The target, an SMI1/KNR4 family protein from Myxococcota, poses a problem of mixed chemistry. Its site sets acidic residues beside aromatic rings and glycine-rich loop backbone, so a binder must cover nonpolar surface without stranding the polar groups around it. Every effect described here comes from a computed model of the complex, so structures and outcomes alike are predictions, not measurements.

Target sequence: MSGMRPELQAELERLERLLRRHGAPFTRRTGASDLDIARAERRTGIRMDEDLRALYRFSNGSEYEEAWFAVHTDQLEPFRLCPLDEVCTLHGWQRTHVDAARNNGGVAWDPRARRYDQHTRWLPFADFGNGNALLLFDADPAPGGHYGQVLSYQHEPDAIRYAATGLVELLRQSNALFEAHAAELLG

Starting binder: MRRRTRRRLFLVFAKLRREAKEKIKEDGSVSFDEVVEILREVGDASFSERFVENQREFLNYFIKNL

Backbone model:
Amino acid sequence: MSGMRPELQAELERLERLLRRHGAPFTRRTGASDLDIARAERRTGIRMDEDLRALYRFSNGSEYEEAWFAVHTDQLEPFRLCPLDEVCTLHGWQRTHVDAARNNGGVAWDPRARRYDQHTRWLPFADFGNGNALLLFDADPAPGGHYGQVLSYQHEPDAIRYAATGLVELLRQSNALFEAHAAELLG
Amino acid sequence: MRRRTRRRLFLVFAKLRREAKEKIKEDGSVSFDEVVEILREVGDASFSERFVENQREFLNYFIKNL
């Protein structure tokens, strides 16, 4: 089934409406084919969940100037959706790595995520600042986490945070942030 | 001194990335100083000077990922 779950569709429609209300563009790009998605899954070794696959069928990335996600880390961060070729490139730079001396940039480790600095089972699908921040689809959650949960990565200091239980919850939280902080995020 | 909004930074970095990639296509590489010059064009001189002073590692990482 290539269909989109109603909950995901609702949050994408909400995103479009709120962006339009604030005079911001929402440009749907050509969606990825099932073959493109399967190729990216093979290159990365990560099987997407149905929501992430549906998102890429809907649009293979966002325009560079168009943030589709907002996440509140230590600051309010906008993220663009990366097209699959950039996802594969970003993933190809990752190694599974643990620095025992690293304190996660002063951020408490969330027990739902593996305590890695980098992980080949984290799929970077959104970014800010050409990789200085990433949103990660987690294909290897720790016990108590969920396959397809979303983590965020921040470069300098390197920090991994828990963002959402999945793509729908990410969009729901993000849409609330866009609405509450439209002047900062969309102005 | 106020920091620029995340949206302005987001838009500036989209233009910076585009122009830096064009420089790589033309010249085979792009230097830190060249990226700073592009940043001066797409942002402004005050922005670029303050950013380099305070956020050098961000730009180094940005360039590494081009």

This 66-residue minibinder meets the target through helices 1 and 3. Each variant is compared with the template, the best design up to that point.

Problem. Does F58L, in helix 3, do anything to predicted binding?

Solution. Yes, it weakens it. The binder's F58 lies against target F128, G129 and N132, with a backbone hydrogen bond to N132. Leucine gives these up for target W93 and G131 as the binder shifts. A flat ring probably covers this loop better than a branched side chain.

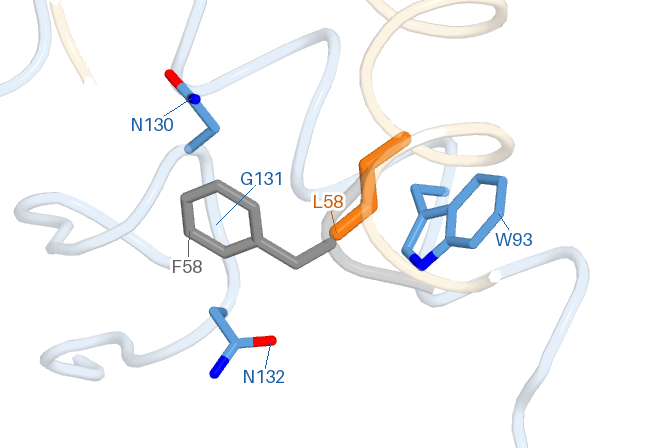
F58L near target W93, N130, G131 and N132, with the old binder laid onto the new pose, the old side chain gray, the new one orange and target residues blue. Only one of the repeated predictions is pictured each time, with dashes for its possible hydrogen bonds; the discussion ignores those that don't recur across predictions.

Problem. Are F13K and F58Y together a predicted help, a hindrance, or neither?

Solution. A large hindrance. Both binder phenylalanines rest on target F128, and the variant has no reliable placement. Adding a charge and a hydroxyl at this nonpolar contact may be costly, but their effects cannot be separated.

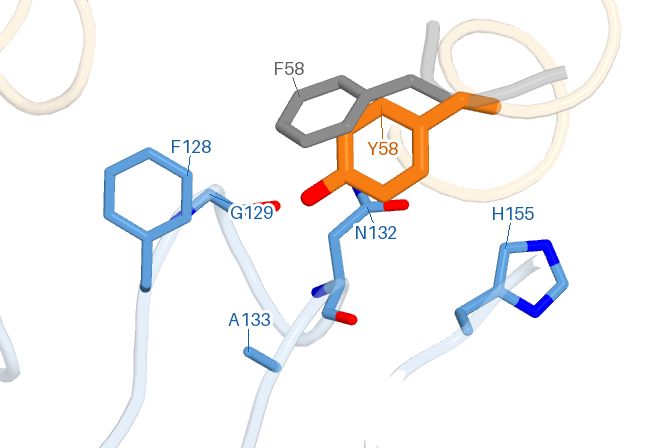
F58Y near target F128, G129 and N132, with the variant laid onto the earlier pose.

Problem. Do F13L and R18H, both in helix 1, weaken or strengthen modelled binding?

Solution. They weaken it greatly. The binder shifts, and L13 leaves target F128 and only grazes Y64 and G129. The salt bridge from binder R18 to target E65 disappears, as the shorter, mostly neutral histidine finds no lasting partner. Either loss could matter.

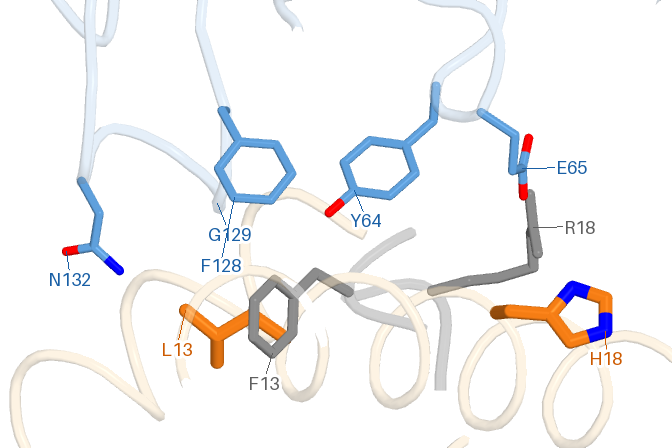
F13L and R18H near target Y64, E65, F128 and G129.

Problem. Does N54Y, in helix 3, cost anything in predicted binding?

Solution. No, it gains binding. The binder's N54 has no stable contact, whereas tyrosine packs against target W93, G131, N132 and H155, and hydrogen-bonds to W93 and the G131 backbone. A ring with a polar tip seems well suited to this partly aromatic, partly polar patch. The binder also resettles, bringing its R6 to target E184. This variant becomes the template.

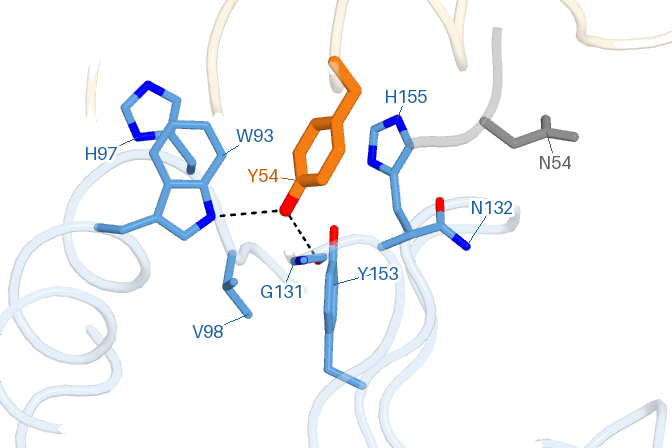
N54Y near target W93, G131, N132 and H155, with the old binder laid onto the new pose.

Problem. What is the predicted effect of L9M with R50Y?

Solution. Negative. In helix 1, methionine keeps the contact that leucine makes with target F128. In helix 3, R50 forms salt bridges with target E156 and D158 and a hydrogen bond to the H155 backbone, while Y50 holds nothing and the pose moves. Position 50 is the likelier cause, though it is not changed alone.

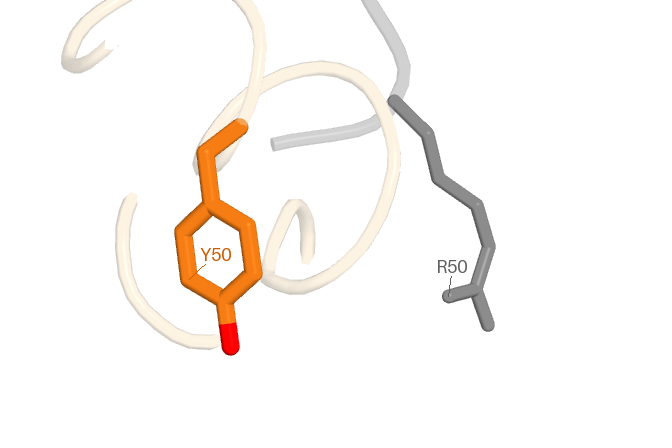
R50Y, with the old binder laid onto the new pose and no target residue near enough to draw.

Problem. After R6F and F13R, is the binder expected to attach better?

Solution. No, far less well, and no dependable pose emerges. In the template, binder R6 hydrogen-bonds to target Q75 and the L76 backbone and pairs with E184, while binder F13 lies on target Y64, G129 and N130. The variant puts a ring among polar partners and a charge where a ring packs, and either could be responsible.

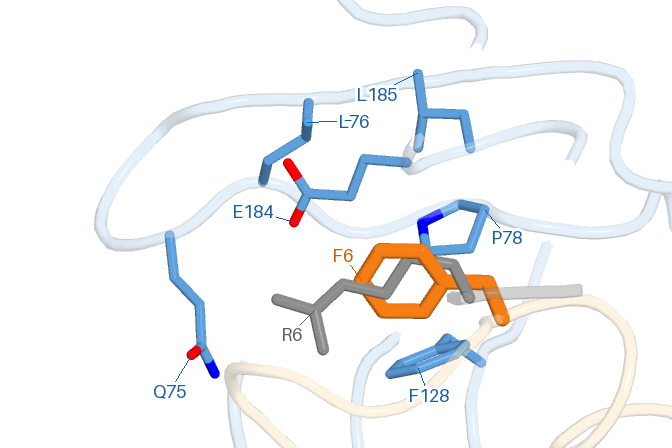
R6F near target Q75, L76, P78, E184 and L185.

Problem. Do R6L and F13Y do anything to computed binding?

Solution. Not really, the pair is neutral. L6 loses the salt bridge but packs against target L76, E184 and L185, retaining backbone bonding with E184. Y13 moves onto target F128 in a shifted pose. The charge at binder position 6 appears dispensable, though the substitutions might offset each other.

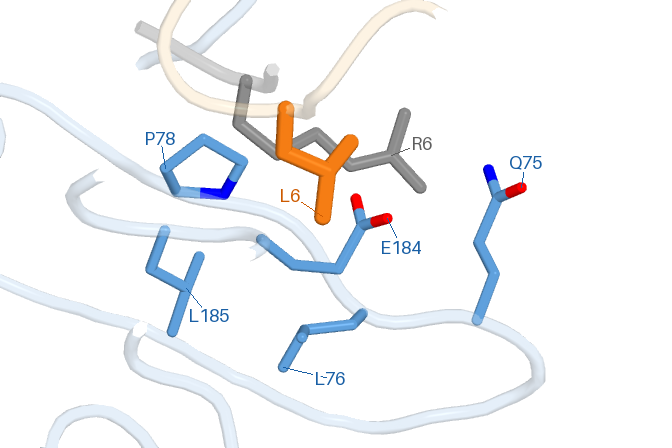
R6L near target L76, E184 and L185.

Problem. Is S48R, in a binder loop, a help, a hindrance, or neither in the model?

Solution. A large hindrance. Serine hydrogen-bonds to target E156. Arginine might seem a natural partner for that acid, yet it makes no persistent contact, and binder F10 and F13 both slip off target Y64 as the pose changes. This spot may need a short hydrogen-bonding group.

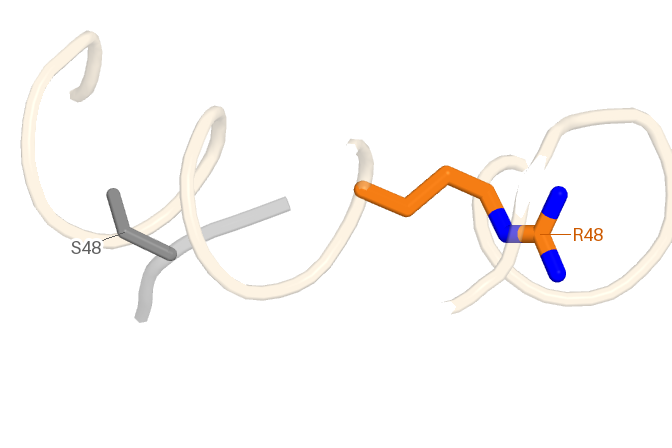
S48R, with the old binder laid onto the new pose and no target residue near enough to draw.

Problem. Does R6Q weaken or strengthen predicted binding?

Solution. Neither; it is steady. Glutamine drops the bond to target Q75 and the salt bridge to E184, but keeps the bonds to the L76 and E184 backbones and the packing on P78, E184 and L185. Those retained contacts apparently suffice without a charge.

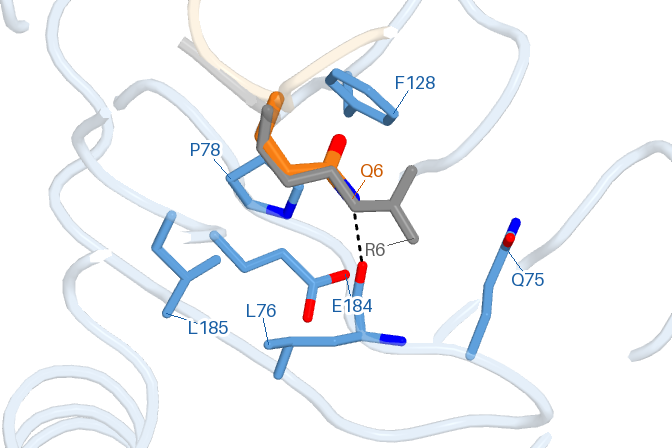
R6Q near target Q75, L76, P78, E184 and L185.

Problem. Does F62L, in helix 3, cost anything in modelled binding?

Solution. No cost; binding holds. Phenylalanine touches target E86, T89 and L90, and leucine retains the first two. Binder R17 also gains a salt bridge to target D127. This helical surface does not seem to require a ring.

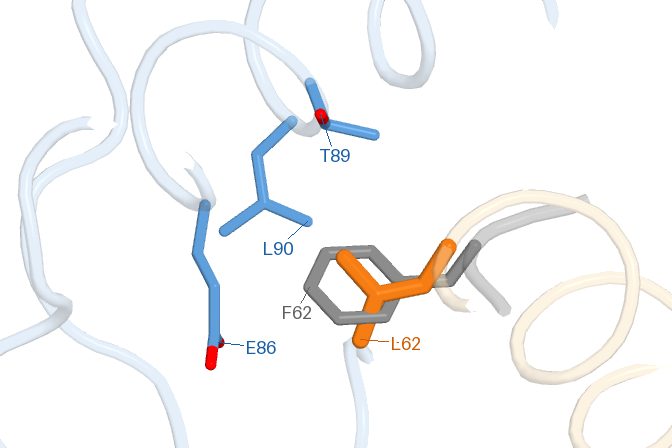
F62L near target E86, T89 and L90.

Problem. What is the predicted effect of F13Y with R50Y?

Solution. Strongly negative. Y13 trades target Y64 and N130 for F128 while staying on G129, Y50 loses the salt bridges to target E156 and D158, and binder Y54 loses its hydrogen bond to target W93. Both variants carrying R50Y fare worse, whereas F13Y is tolerated alongside R6L, so suspicion falls on R50Y or the combination.

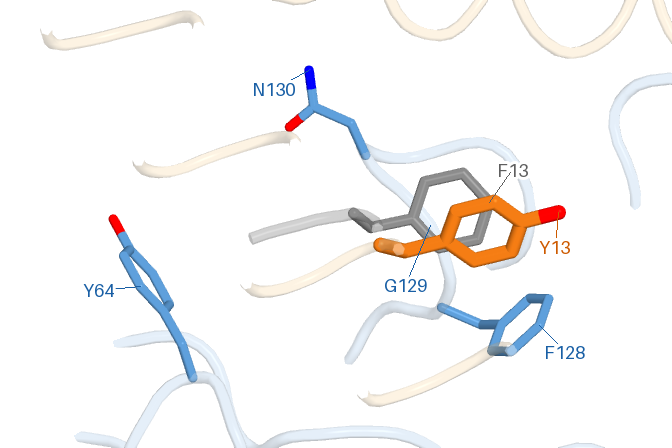
F13Y near target Y64, F128, G129 and N130.

Problem. After R50S, is the binder expected to attach better?

Solution. No, about as before. Serine gives up both salt bridges but hydrogen-bonds to target E156. Lost charge alone therefore cannot explain the R50Y variants; a polar link to E156, which arginine and serine both supply, may be what counts.

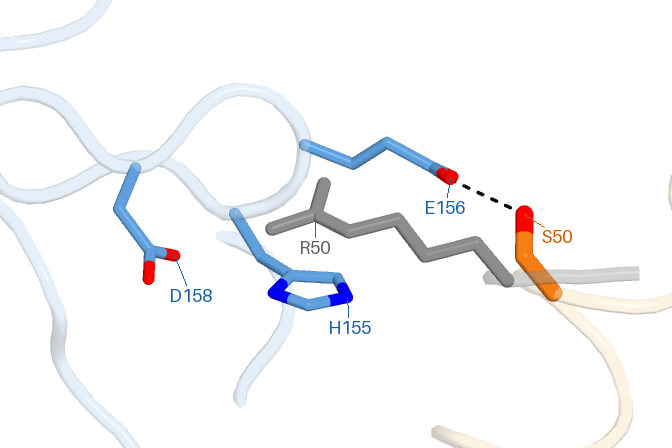
R50S near target H155, E156 and D158.

Problem. Does N65L, at the end of helix 3, do anything to predicted binding?

Solution. Not really, it is neutral. The binder's N65 only brushes target T89, while leucine packs against target W93 and G131. However, the pose shifts and binder R6 loses contacts with target E184 and L185 while gaining others, so the changes may cancel.

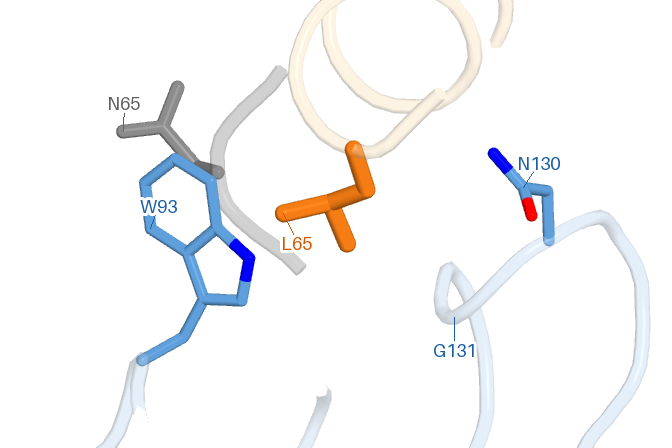
N65L near target W93, N130 and G131, with the old binder laid onto the new pose.

Problem. Are R7E and F51L a predicted help, a hindrance, or neither?

Solution. A large hindrance, leaving no trustworthy pose. In the template, binder R7 rests on target L186 and binder F51 on target N132. A glutamate could be repelled by target E65 and E184, and leucine offers less surface than a ring, but neither explanation is tested alone.

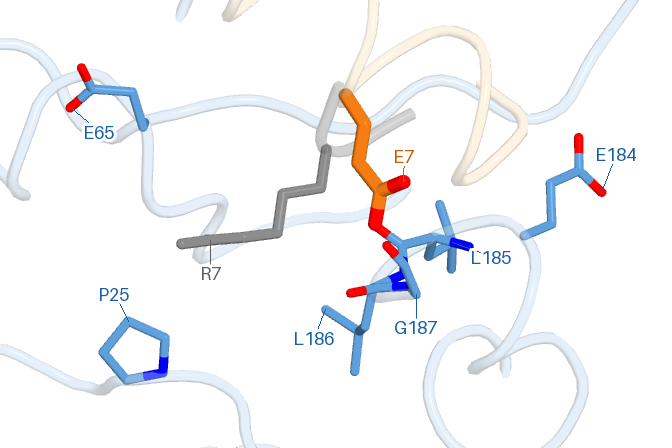
R7E near target E65, E184, L185 and L186, with the variant laid onto the earlier pose.

Problem. Do K21E and F62V weaken or strengthen modelled binding?

Solution. They strengthen it. In helix 1, K21 has no regular partner, whereas glutamate packs against target Y64 and hydrogen-bonds to it. V62 keeps target E86 and T89 and releases L90, much as leucine does. That resemblance to the neutral F62L points toward E21, perhaps also eased by facing an acidic region with one less crowded positive charge on its own helix, but the gain belongs to the pair. Both substitutions enter the template.

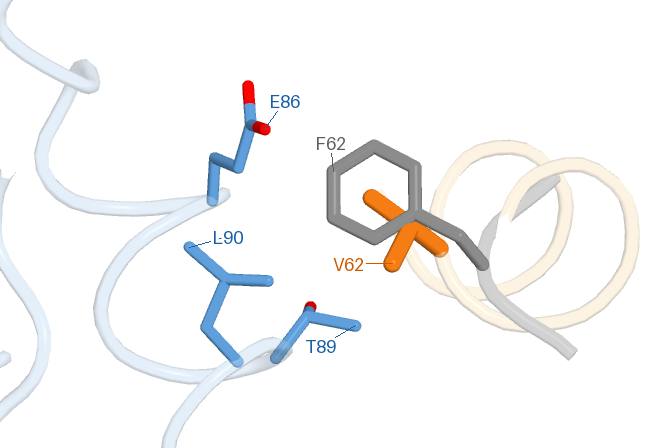
F62V near target E86, T89 and L90.

Problem. Do R6W and L16H cost anything in predicted binding?

Solution. Yes, much binding is lost. W6 packs against target Q75, L76, P78, F128 and E184 and keeps the bond to the L76 backbone, but loses the hydrogen bonds to Q75 and E184. Binder residue 16 only skims target N130 before and after, and binder Q55 loses its bond to N130. Bulk at position 6 or a polar ring at 16 could be at fault; the contacts do not settle it.

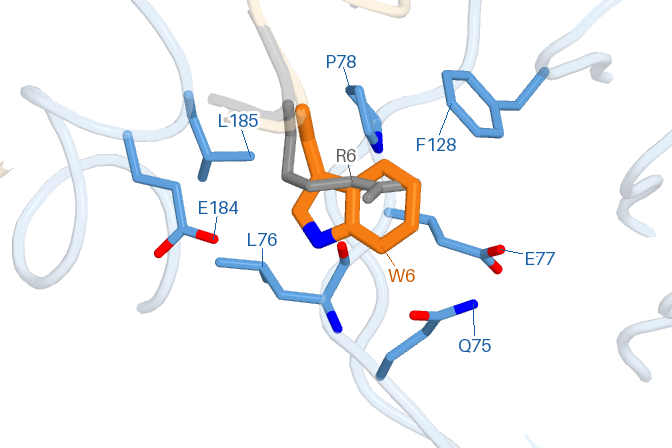
R6W near target Q75, L76, P78, F128 and E184.

The best design carries N54Y, K21E and F62V. It has a confidently modelled interface and is predicted to bind far better than the starting binder.

Final binder: MRRRTRRRLFLVFAKLRREAEEKIKEDGSVSFDEVVEILREVGDASFSERFVEYQREFLNYVIKNL

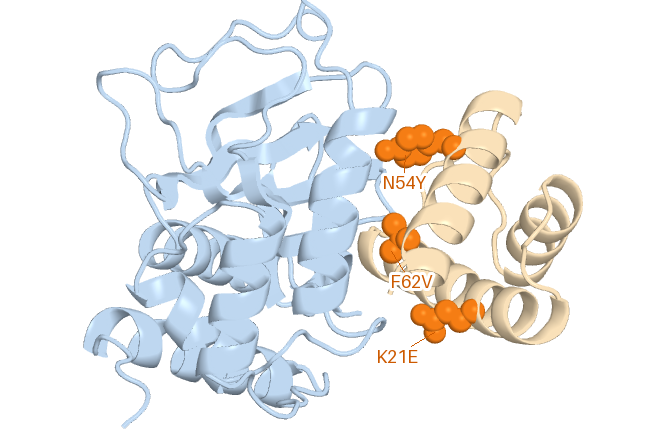
The whole final complex, with the target pale blue, the binder pale orange and the side chains that differ from the start as orange spheres.

The predictions favor a binder with aromatic contacts edged by polar links. On helix 1, F10 spans target E65 to A67 and P78 to R80, and joins F13 against target F128. Binder R17 and R18 pair with target E86, E63 and E65, while E21 bonds to target Y64. On helix 3, the models favor tyrosine at 54 beside target W93, G131 and H155, and phenylalanine at 58, with Y61 also covering W93.

Elsewhere they favor serine at binder position 48 and arginine or serine at 50, within reach of target E156. Binder position 6 accepts arginine or glutamine, and 62 needs only a modest nonpolar side chain. The clearest substitutions to avoid are F58L and S48R. On evidence from paired substitutions only, the predictions also disfavor aromatics at binder position 6, an acid at 7, lysine, arginine or leucine at 13, and tyrosine at 50.